Tuning an antibody Fv against the archaeal protein Pdsh_04455

The starting design was an antibody Fv that sat across the strands and C-terminal tail of its target, the archaeal UPF0145 protein Pdsh_04455. Every structure and binding effect described here was computed, and none was measured.

Target sequence: MSDQEQRILLSTLEQLPGYRIVRVIGVVSASAVLAKHIGKDIVAFFRNMMGGEVKEYTEMLAEARDLALRRLAEKAREVGANAVLGLRISTSAISQYAAEVMVYGTAVVIKPSKEVP

Starting design: VH: DVQLQESGPSLVKPSQTLSLTCSVTGDSTNIKEQSWIRKFPGNRLEYMGYVLENGYTFYNPSLKSRISITRDTSKNQYYLDLNSVTTEDTATYYCANDYDDYWGQGTLVTVSA VL: DIVLTQSPATLSVTPGNSVSLSCRASQSVGKNLHWYQQKSHESPRLLIKYASTLESGIPSRFRGRGRGTRFRLSINSVETEDFGMYFCQQDKSEFDTFGGGTKLEIK

Predicted complex (target, then binder):
């Protein structure tokens, strides 16, 4: 079988132009956790961001976000969705040394709409 | 405009796999969906399934154990495989872009010994 | 599965007269009901989308109406090029279905 990888469309929009929702499956969520076990304090990092960008933490947050989005797409695929709509991203400290990047949205099946003149 | 053309064998033996190709030419930059529809003797139409631009597929439940729809985006080609055919699969097979109402001319496939 | 029942199965008409074709859905499809024409040896052609919206290039003698479970296609002053098969199709559900068709033939 010649399969192409099934891609999940991710969008913060609740409706996509040119598509219609044919099935609502439910909420899906995924997380990635940043943890620094070598003495760096993530809570202090968030409090002190007014002092300028720290590139190591910026890169770590971006990597965690991207991982969380990949995990979200995988969970959406597992439940038979082809899209996640109303996507939201949240970060929070869960301890002095750990932060969570969480993503969530509504897993749906979308299909192209016929064009209206 | 977009043109679609079905190609493949016109005769398939029972128990074999029916394999068809849909070739898409013309202005194909906004194709969101490709589907396969068949018309039986007696003029009944059956929607077989589709593939979306993001690779998502859906198959008619009555066919889902036997059907596969795939694509090759570098060639602008879409493929239908229907396993374990019987004489009841004799039909004219169409590929279509139902979103914009582009249809191929159809190809008659006869399943007989 | 949403079953579409078309009636009549065959409709004989003299050119110049008007006709009406029926399509009934087993459950509501809202306005997600479309009409196709298929002439002999041709591919299907979309006539009406979303129950009542005329497709570009289709003559105004074709008219669709309905919502929910009951739909009609009307042809005012049938012309000789109008003879052929007419199918309704729903895309409300993920699984599209067609009606069994109405054959429009010359009387």
């Amino acid at each position: 079988m010649s399969d192409q990888e099934q891609r999940i469309l991710l969008s913060t929009l609740e409706q996509l132009p040119g598509y219609r929702i044919v099935r609502v499956i439910g909420v899906v969520s995924a997380s990635a956790v940043l943890a620094k076990h070598i003495g760096k304090d993530i809570v202090a990092f968030f409090r002190n961001m007014m002092g300028g960008e720290v590139k190591e933490y910026t890169e770590m947050l971006a990597e965690a976000r991207d991982l969380a989005l990949r995990r979200l797409a995988e969970k959406a695929r597992e439940v038979g969705a082809n899209a996640v709509l109303g996507l939201r991203i949240s970060t929070s400290a869960i301890s002095q040394y750990a932060a969570e990047v969480m993503v969530y949205g509504t897993a749906v099946v979308i299909k192209p709409s016929k064009e209206v003149p | 405009d977009v043109q679609l053309q079905e190609s493949g064998p016109s005769l398939v033996k029972p128990s074999q796999t029916l394999s068809l190709t849909c070739s898409v030419t013309g202005d194909s930059t906004n194709i969101k969906e490709q589907s396969w529809i068949r018309k039986f003797p007696g003029n009944r139409l059956e929607y077989m399934g589709y593939v979306l631009e993001n690779g998502y597929t859906f198959y008619n439940p009555s066919l889902k154990s036997r059907i596969s729809i795939t694509r090759d985006t570098s060639k602008n080609q879409y493929y239908l495989d229907l396993n374990s055919v019987t004489t009841e699969d004799t039909a004219t097979y169409y590929c279509a872009n139902d979103y914009d109402d582009y249809w191929g001319q159809g190809t008659l496939v006869t399943v007989s010994a | 599965d949403i079953v579409l029942t078309q009636s009549p199965a065959t409709l004989s008409v003299t050119p110049g007269n008007s006709v009406s074709l029926s399509c009934r859905a087993s459950q509501s499809v809202g306005k997600n009901l479309h009409w196709y024409q298929q002439k002999s040896h041709e591919s299907p052609r979309l006539l009406i989308k979303y129950a009542s919206t005329l497709e570009s290039g289709i003559p105004s003698r074709f008219r669709g109406r309905g919502r929910g479970t009951r739909f009609r296609l009307s042809i005012n002053s049938v012309e000789t090029e109008d003879f052929g098969m007419y199918f309704c199709q729903q895309d409300k559900s993920e699984f599209d279905t067609f009606g069994g068709g109405t054959k429009l033939e010359i009387k």

Binder residues carry a VH or VL label and are numbered sequentially along each chain; unlabelled residues are the target's. The second VH loop lay against Gln6, Arg7 and Asn82, while acidic residues of the third VL loop paired with Arg20, Arg23 and Lys111. Both chains held the stretch from Pro112 to Pro117.

The first design carried VL Glu94→Tyr, replacing a glutamate that touched Val22 and formed a salt bridge with Arg23. Per the model, it probably left recognition of the target intact. The tyrosine lay against Val22 and Val109, so added nonpolar contact may have offset the lost charge pair. The starting design stayed in place.

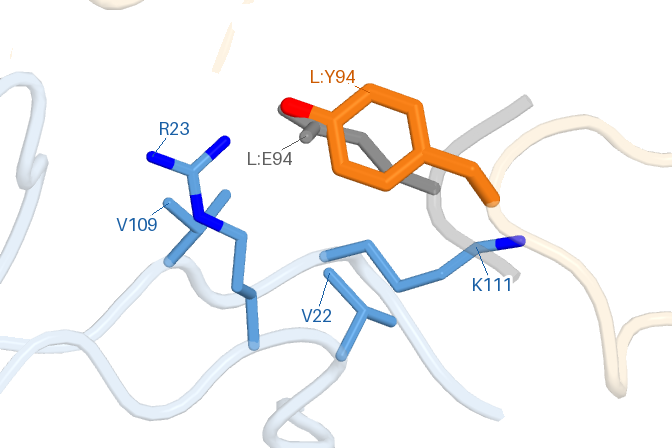
VL Glu94→Tyr, with the old side chain gray, the new one orange, and target residues Val22, Arg23 and Val109 blue. In every panel, a dashed line is a polar contact in that particular model; only those that persist from model to model count as bonds in the text.

Next, VH Asn54→Leu replaced a side chain that hydrogen-bonded to the backbones of Arg7 and Asn82. The change barely altered predicted affinity and was not kept. Leucine preserved a separate main-chain bond to Arg7 and reached Leu9, apparently an even trade.

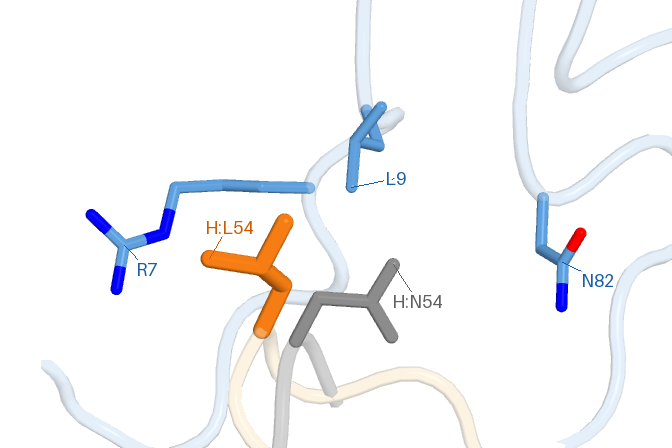
VH Asn54→Leu beside target Arg7, Leu9 and Asn82.

VH Gly55→Ile and VL Leu54→Phe came together, at positions that only grazed Gln6 and Pro117, respectively. Relative to the best design so far, the pair probably bound worse. The modelled placement was too uncertain to explain why, and neither mutation could be singled out.

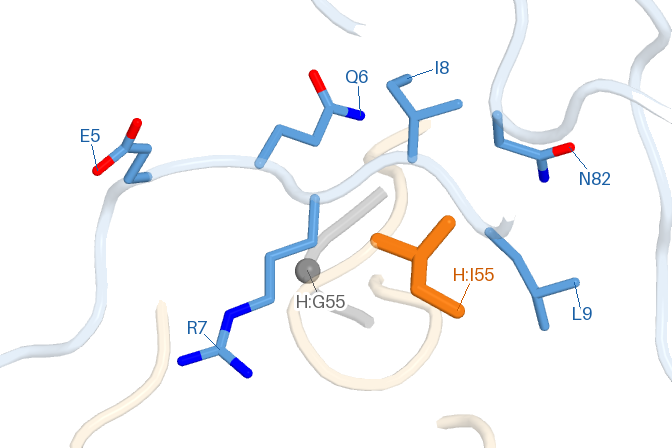
VH Gly55→Ile beside target Gln6, Arg7 and Asn82.

VH Leu52→Met changed a residue resting on Pro112. On this prediction, it would make binding stronger, and it was carried forward. Methionine leaned on Tyr19 instead, and VL Glu94 reached Val109, although contacts with Pro117 and a hydrogen bond to Asn82 were lost. The flexible, unbranched side chain may have fitted better beside the aromatic ring.

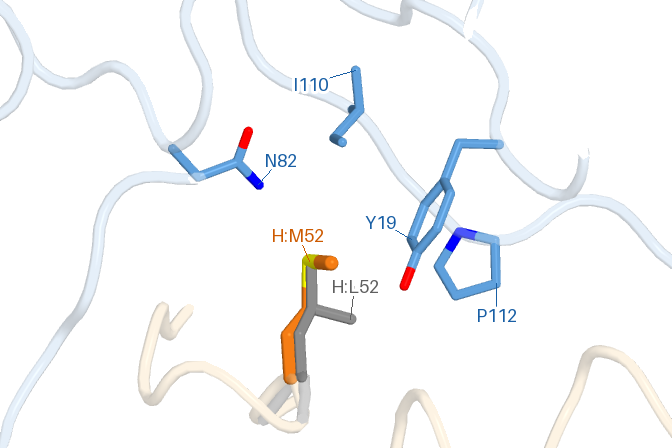
VH Leu52→Met beside target Tyr19 and Pro112.

VH Asp98→Leu replaced an aspartate that had originally formed a salt bridge with Lys114 but by now held it through a backbone hydrogen bond. Per the model, this probably enhanced recognition, and it was kept. The backbone bond survived, VL Leu46 met Lys114, and VL Thr53 regained Pro117. Burying a charge without a partner is costly, so removing this one may have helped.

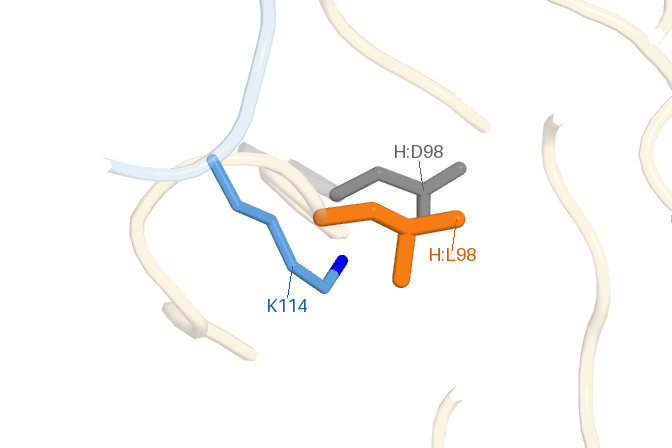
VH Asp98→Leu beside target Lys114.

VL His34→Asp put an acid where histidine lay against Lys114. The change decreased computed affinity. Lys114 gained salt bridges to VL Asp34 and VL Asp91 but lost its hydrogen bonds to VH Leu98 and VL Tyr36, suggesting that its original seating mattered more than extra charge pairing.

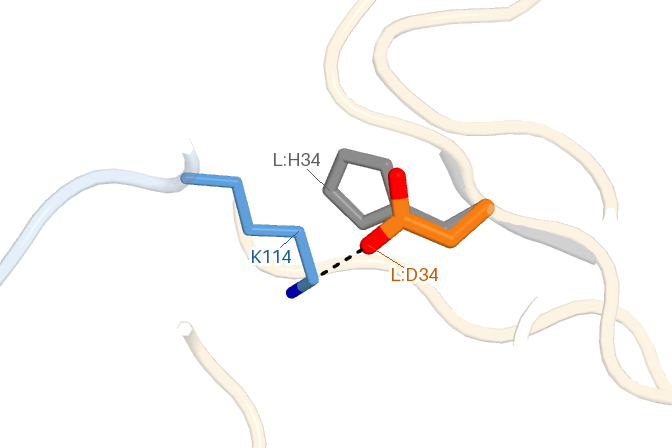
VL His34→Asp beside target Lys114.

VH Tyr99→Phe removed the hydroxyl from a ring touching Pro112. Relative to the best design so far, it was predicted to bind far worse. Yet phenylalanine still touched Pro112 and added Ser113 and Lys114, so the contacts did not explain the drop.

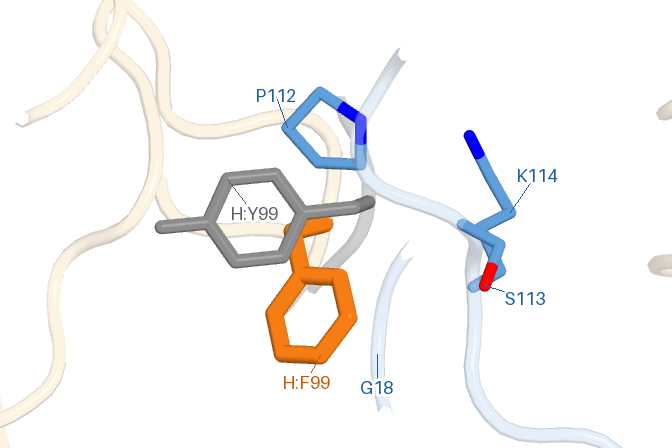
VH Tyr99→Phe beside target Pro112, Ser113 and Lys114.

VL Asn32→Glu altered a residue that only brushed Arg20. On this prediction, binding would be about the same, and the mutation was left behind. Glutamate also scarcely reached the arginine, presumably too peripheral for its charge to count.

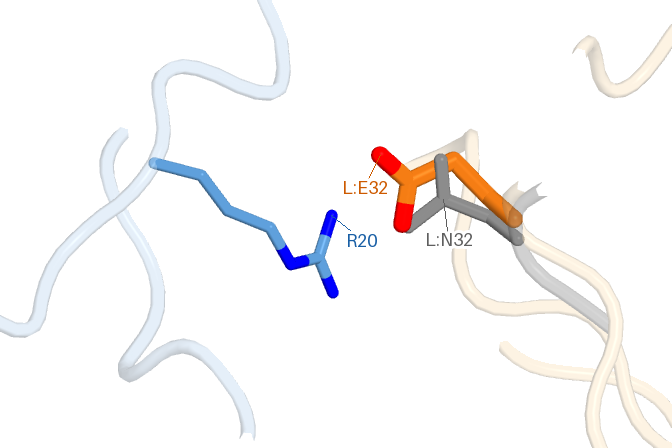
VL Asn32→Glu beside target Arg20.

VH Tyr56→Asn replaced a ring spanning Gln6, Asn82 and Val109. Per the model, it probably impaired recognition. Asparagine hydrogen-bonded to Gln6 and still touched Asn82 but fell short of Val109, and VL Asp91 lost its salt bridge to Arg20. A small polar group seemed a poor substitute for the broad ring.

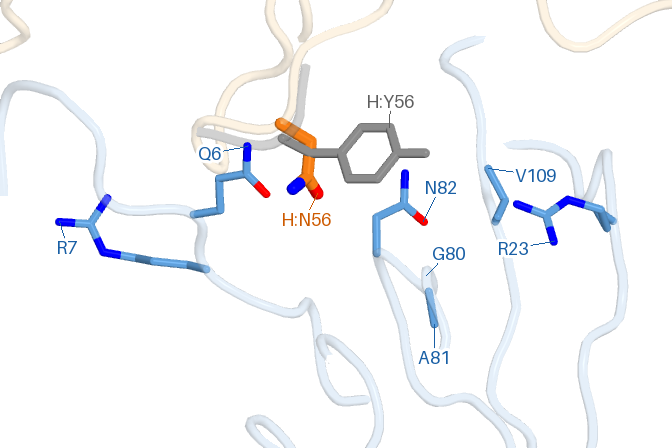
VH Tyr56→Asn beside target Gln6, Asn82 and Val109.

VH Glu33→Gly and VL His34→Gly removed side chains lying against Pro112 and Lys114, respectively. Together they decreased predicted affinity. Neither glycine kept a lasting contact, and Lys114 again lost its bonds to VH Leu98 and VL Tyr36. The tail may have lost support, though this design could not apportion the effect.

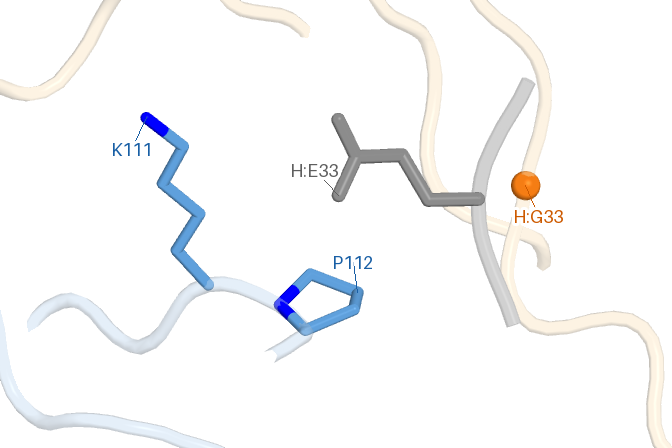
VH Glu33→Gly beside target Lys111 and Pro112.

VL Tyr50→Gly took out a tyrosine that covered Lys114 and Val116 and hydrogen-bonded to the Lys114 backbone. Compared with the best design so far, it was expected to bind worse. Glycine made no stable contact, and new hydrogen bonds elsewhere, including one from VL Gln89 to Lys114, apparently could not compensate.

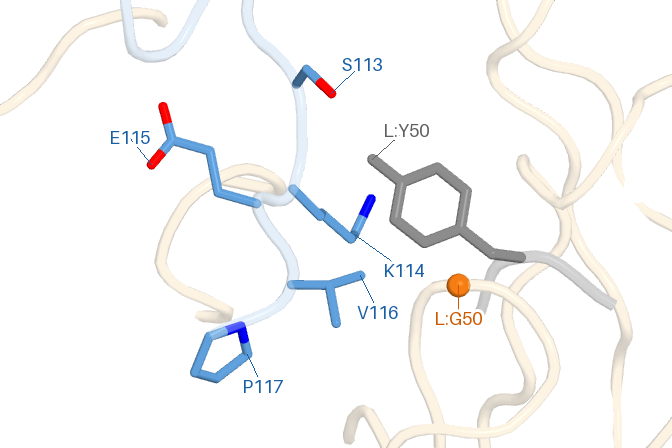
VL Tyr50→Gly beside target Lys114 and Val116.

VL Tyr50→Asp exchanged the same ring over Lys114 and Val116 for an acid. On this prediction, it would make binding weaker. Aspartate did not engage the target either, suggesting that the position needed tyrosine's reach and surface more than a charge complementary to the lysine.

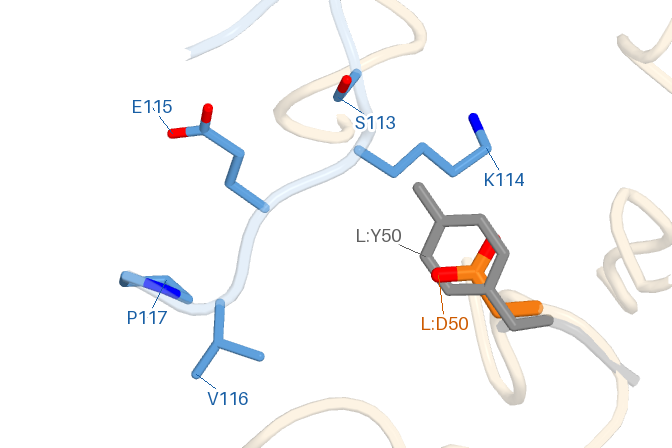
VL Tyr50→Asp beside target Lys114, Glu115 and Val116.

VH Glu33→Asn and VL Asp91→Asn neutralized two acids, the first touching Pro112 and the second paired with Arg20. Per the model, they probably impaired recognition. VH Asn33 still met Pro112, but VL Asn91 kept only its backbone bond to Arg20. The missing salt bridge was a plausible cause, though neither mutation was tested alone.

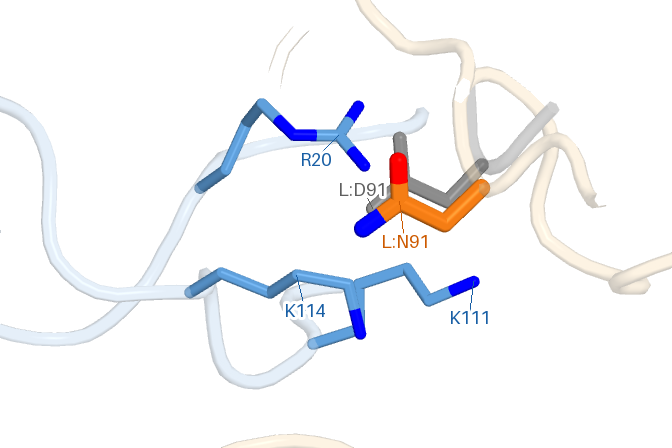
VL Asp91→Asn beside target Arg20, Lys111 and Lys114.

VL His34→Gly was then made alone, removing the ring beside Lys114. It sharply decreased computed affinity. Glycine had no lasting hold on the target, and VL Tyr50 let go of Lys114 too, so the histidine may have organized this pocket. Why the earlier pairing with VH Glu33→Gly cost less was unclear.

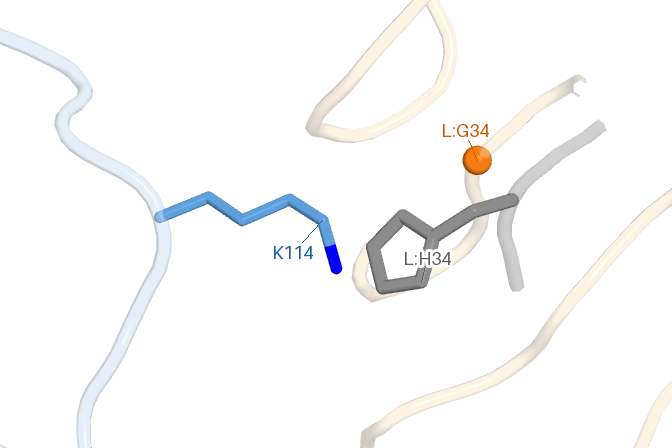
VL His34→Gly beside target Lys114.

VH Tyr56→Lys revisited the ring over Gln6, Asn82 and Val109. Against the best design so far, it was predicted to bind far worse. Lysine touched only Asn82. Like asparagine, it missed Val109, which pointed again to a need for a wide aromatic face.

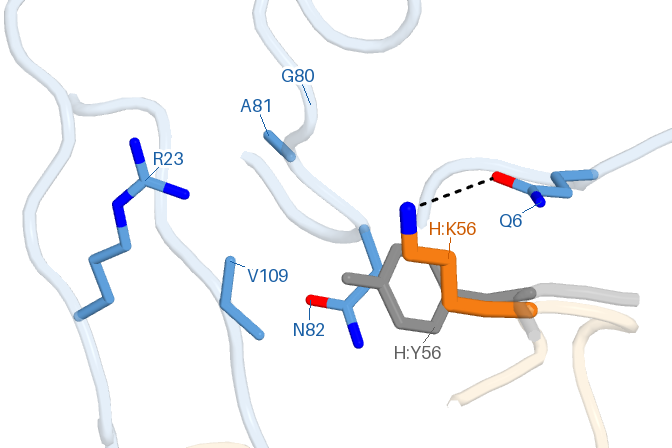
VH Tyr56→Lys beside target Gln6, Asn82 and Val109.

VH Glu33→Val and VH Tyr99→Lys changed two residues in contact with Pro112. On this prediction, they would make binding little different, and they were not kept. Both still touched the proline. Given the phenylalanine result, VH position 99 might prefer a polar tip, but the two mutations could also have offset each other.

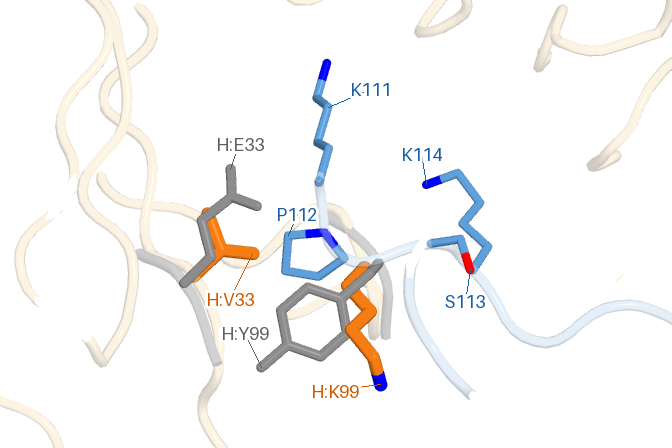
VH Tyr99→Lys and VH Glu33→Val beside target Lys111, Pro112 and Lys114.

VH Asn54→Gln and VL Asp96→Glu each lengthened a side chain by one carbon; the asparagine had bonded to Arg7 and the aspartate to Lys111. Per the model, the pair probably enhanced recognition, and both were kept. VH Gln54 retained the main-chain bond to Arg7 and reached Leu9, while VL Glu96 formed salt bridges with both Arg20 and Lys111. Extra reach likely helped, though neither could be credited alone.

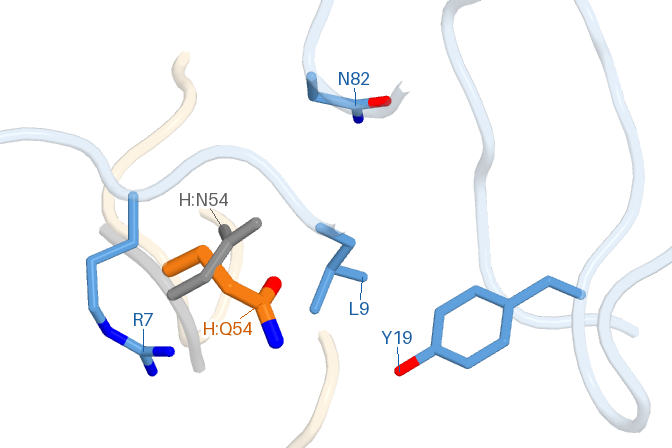
VH Asn54→Gln beside target Arg7 and Leu9.

VL His34→Glu placed a longer acid where histidine flanked Lys114. It greatly decreased predicted affinity. As with aspartate, Lys114 paired with the new acid and VL Asp91 but lost its bond to VL Tyr36; VH Glu33 also lost a salt bridge to Lys111. Charge again seemed unable to replace the ring's fit.

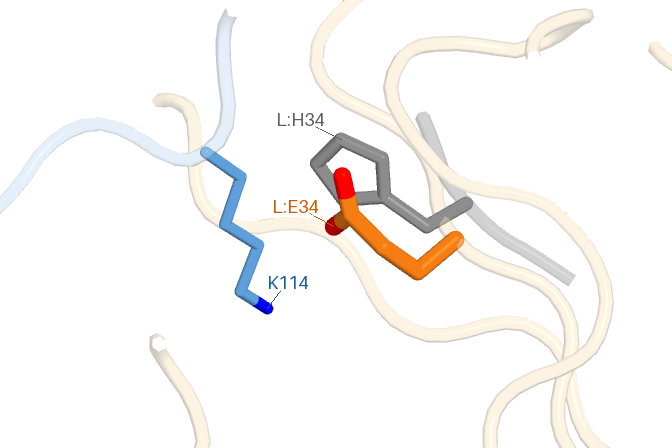
VL His34→Glu beside target Lys114.

The best design overall combined VH Leu52→Met, VH Asn54→Gln, VH Asp98→Leu and VL Asp96→Glu. It was predicted to bind far better than the starting design, and its interface was modelled with confidence.

Final design: VH: DVQLQESGPSLVKPSQTLSLTCSVTGDSTNIKEQSWIRKFPGNRLEYMGYVMEQGYTFYNPSLKSRISITRDTSKNQYYLDLNSVTTEDTATYYCANLYDDYWGQGTLVTVSA VL: DIVLTQSPATLSVTPGNSVSLSCRASQSVGKNLHWYQQKSHESPRLLIKYASTLESGIPSRFRGRGRGTRFRLSINSVETEDFGMYFCQQDKSEFETFGGGTKLEIK

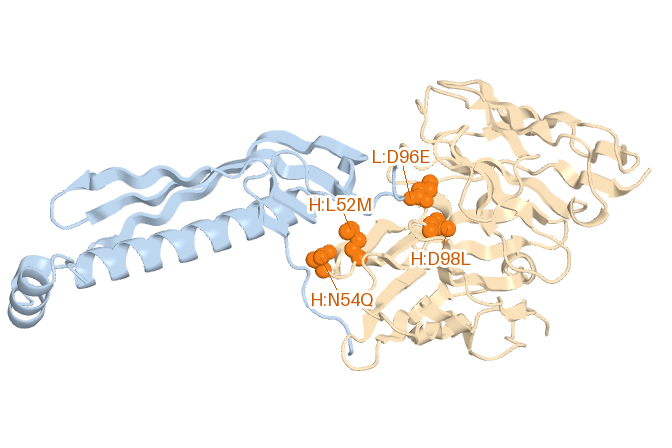
The final complex, with the target pale blue, the binder pale orange and the mutated side chains as orange spheres.

So what did this target want from a binder? The predictions favored holding Lys114 in a largely uncharged pocket, with VL His34, VL Leu46 and VL Tyr50 around it and hydrogen bonds from VL Tyr36 and the VH Leu98 backbone. They favored acids at VL 91 and VL 96 facing Arg20 and Lys111, a broad ring at VH 56, tyrosine at VH 99 and flexible methionine at VH 52, with VH Gln54 accompanying VL Glu96. VL 32 and VL 94 tolerated the mutations tried. The predictions argued against acids or glycine at VL 34 and VL 50, losing the ring at VH 56, and phenylalanine at VH 99. Around Lys114, they favored preserving shape and hydrogen bonds over adding salt bridges.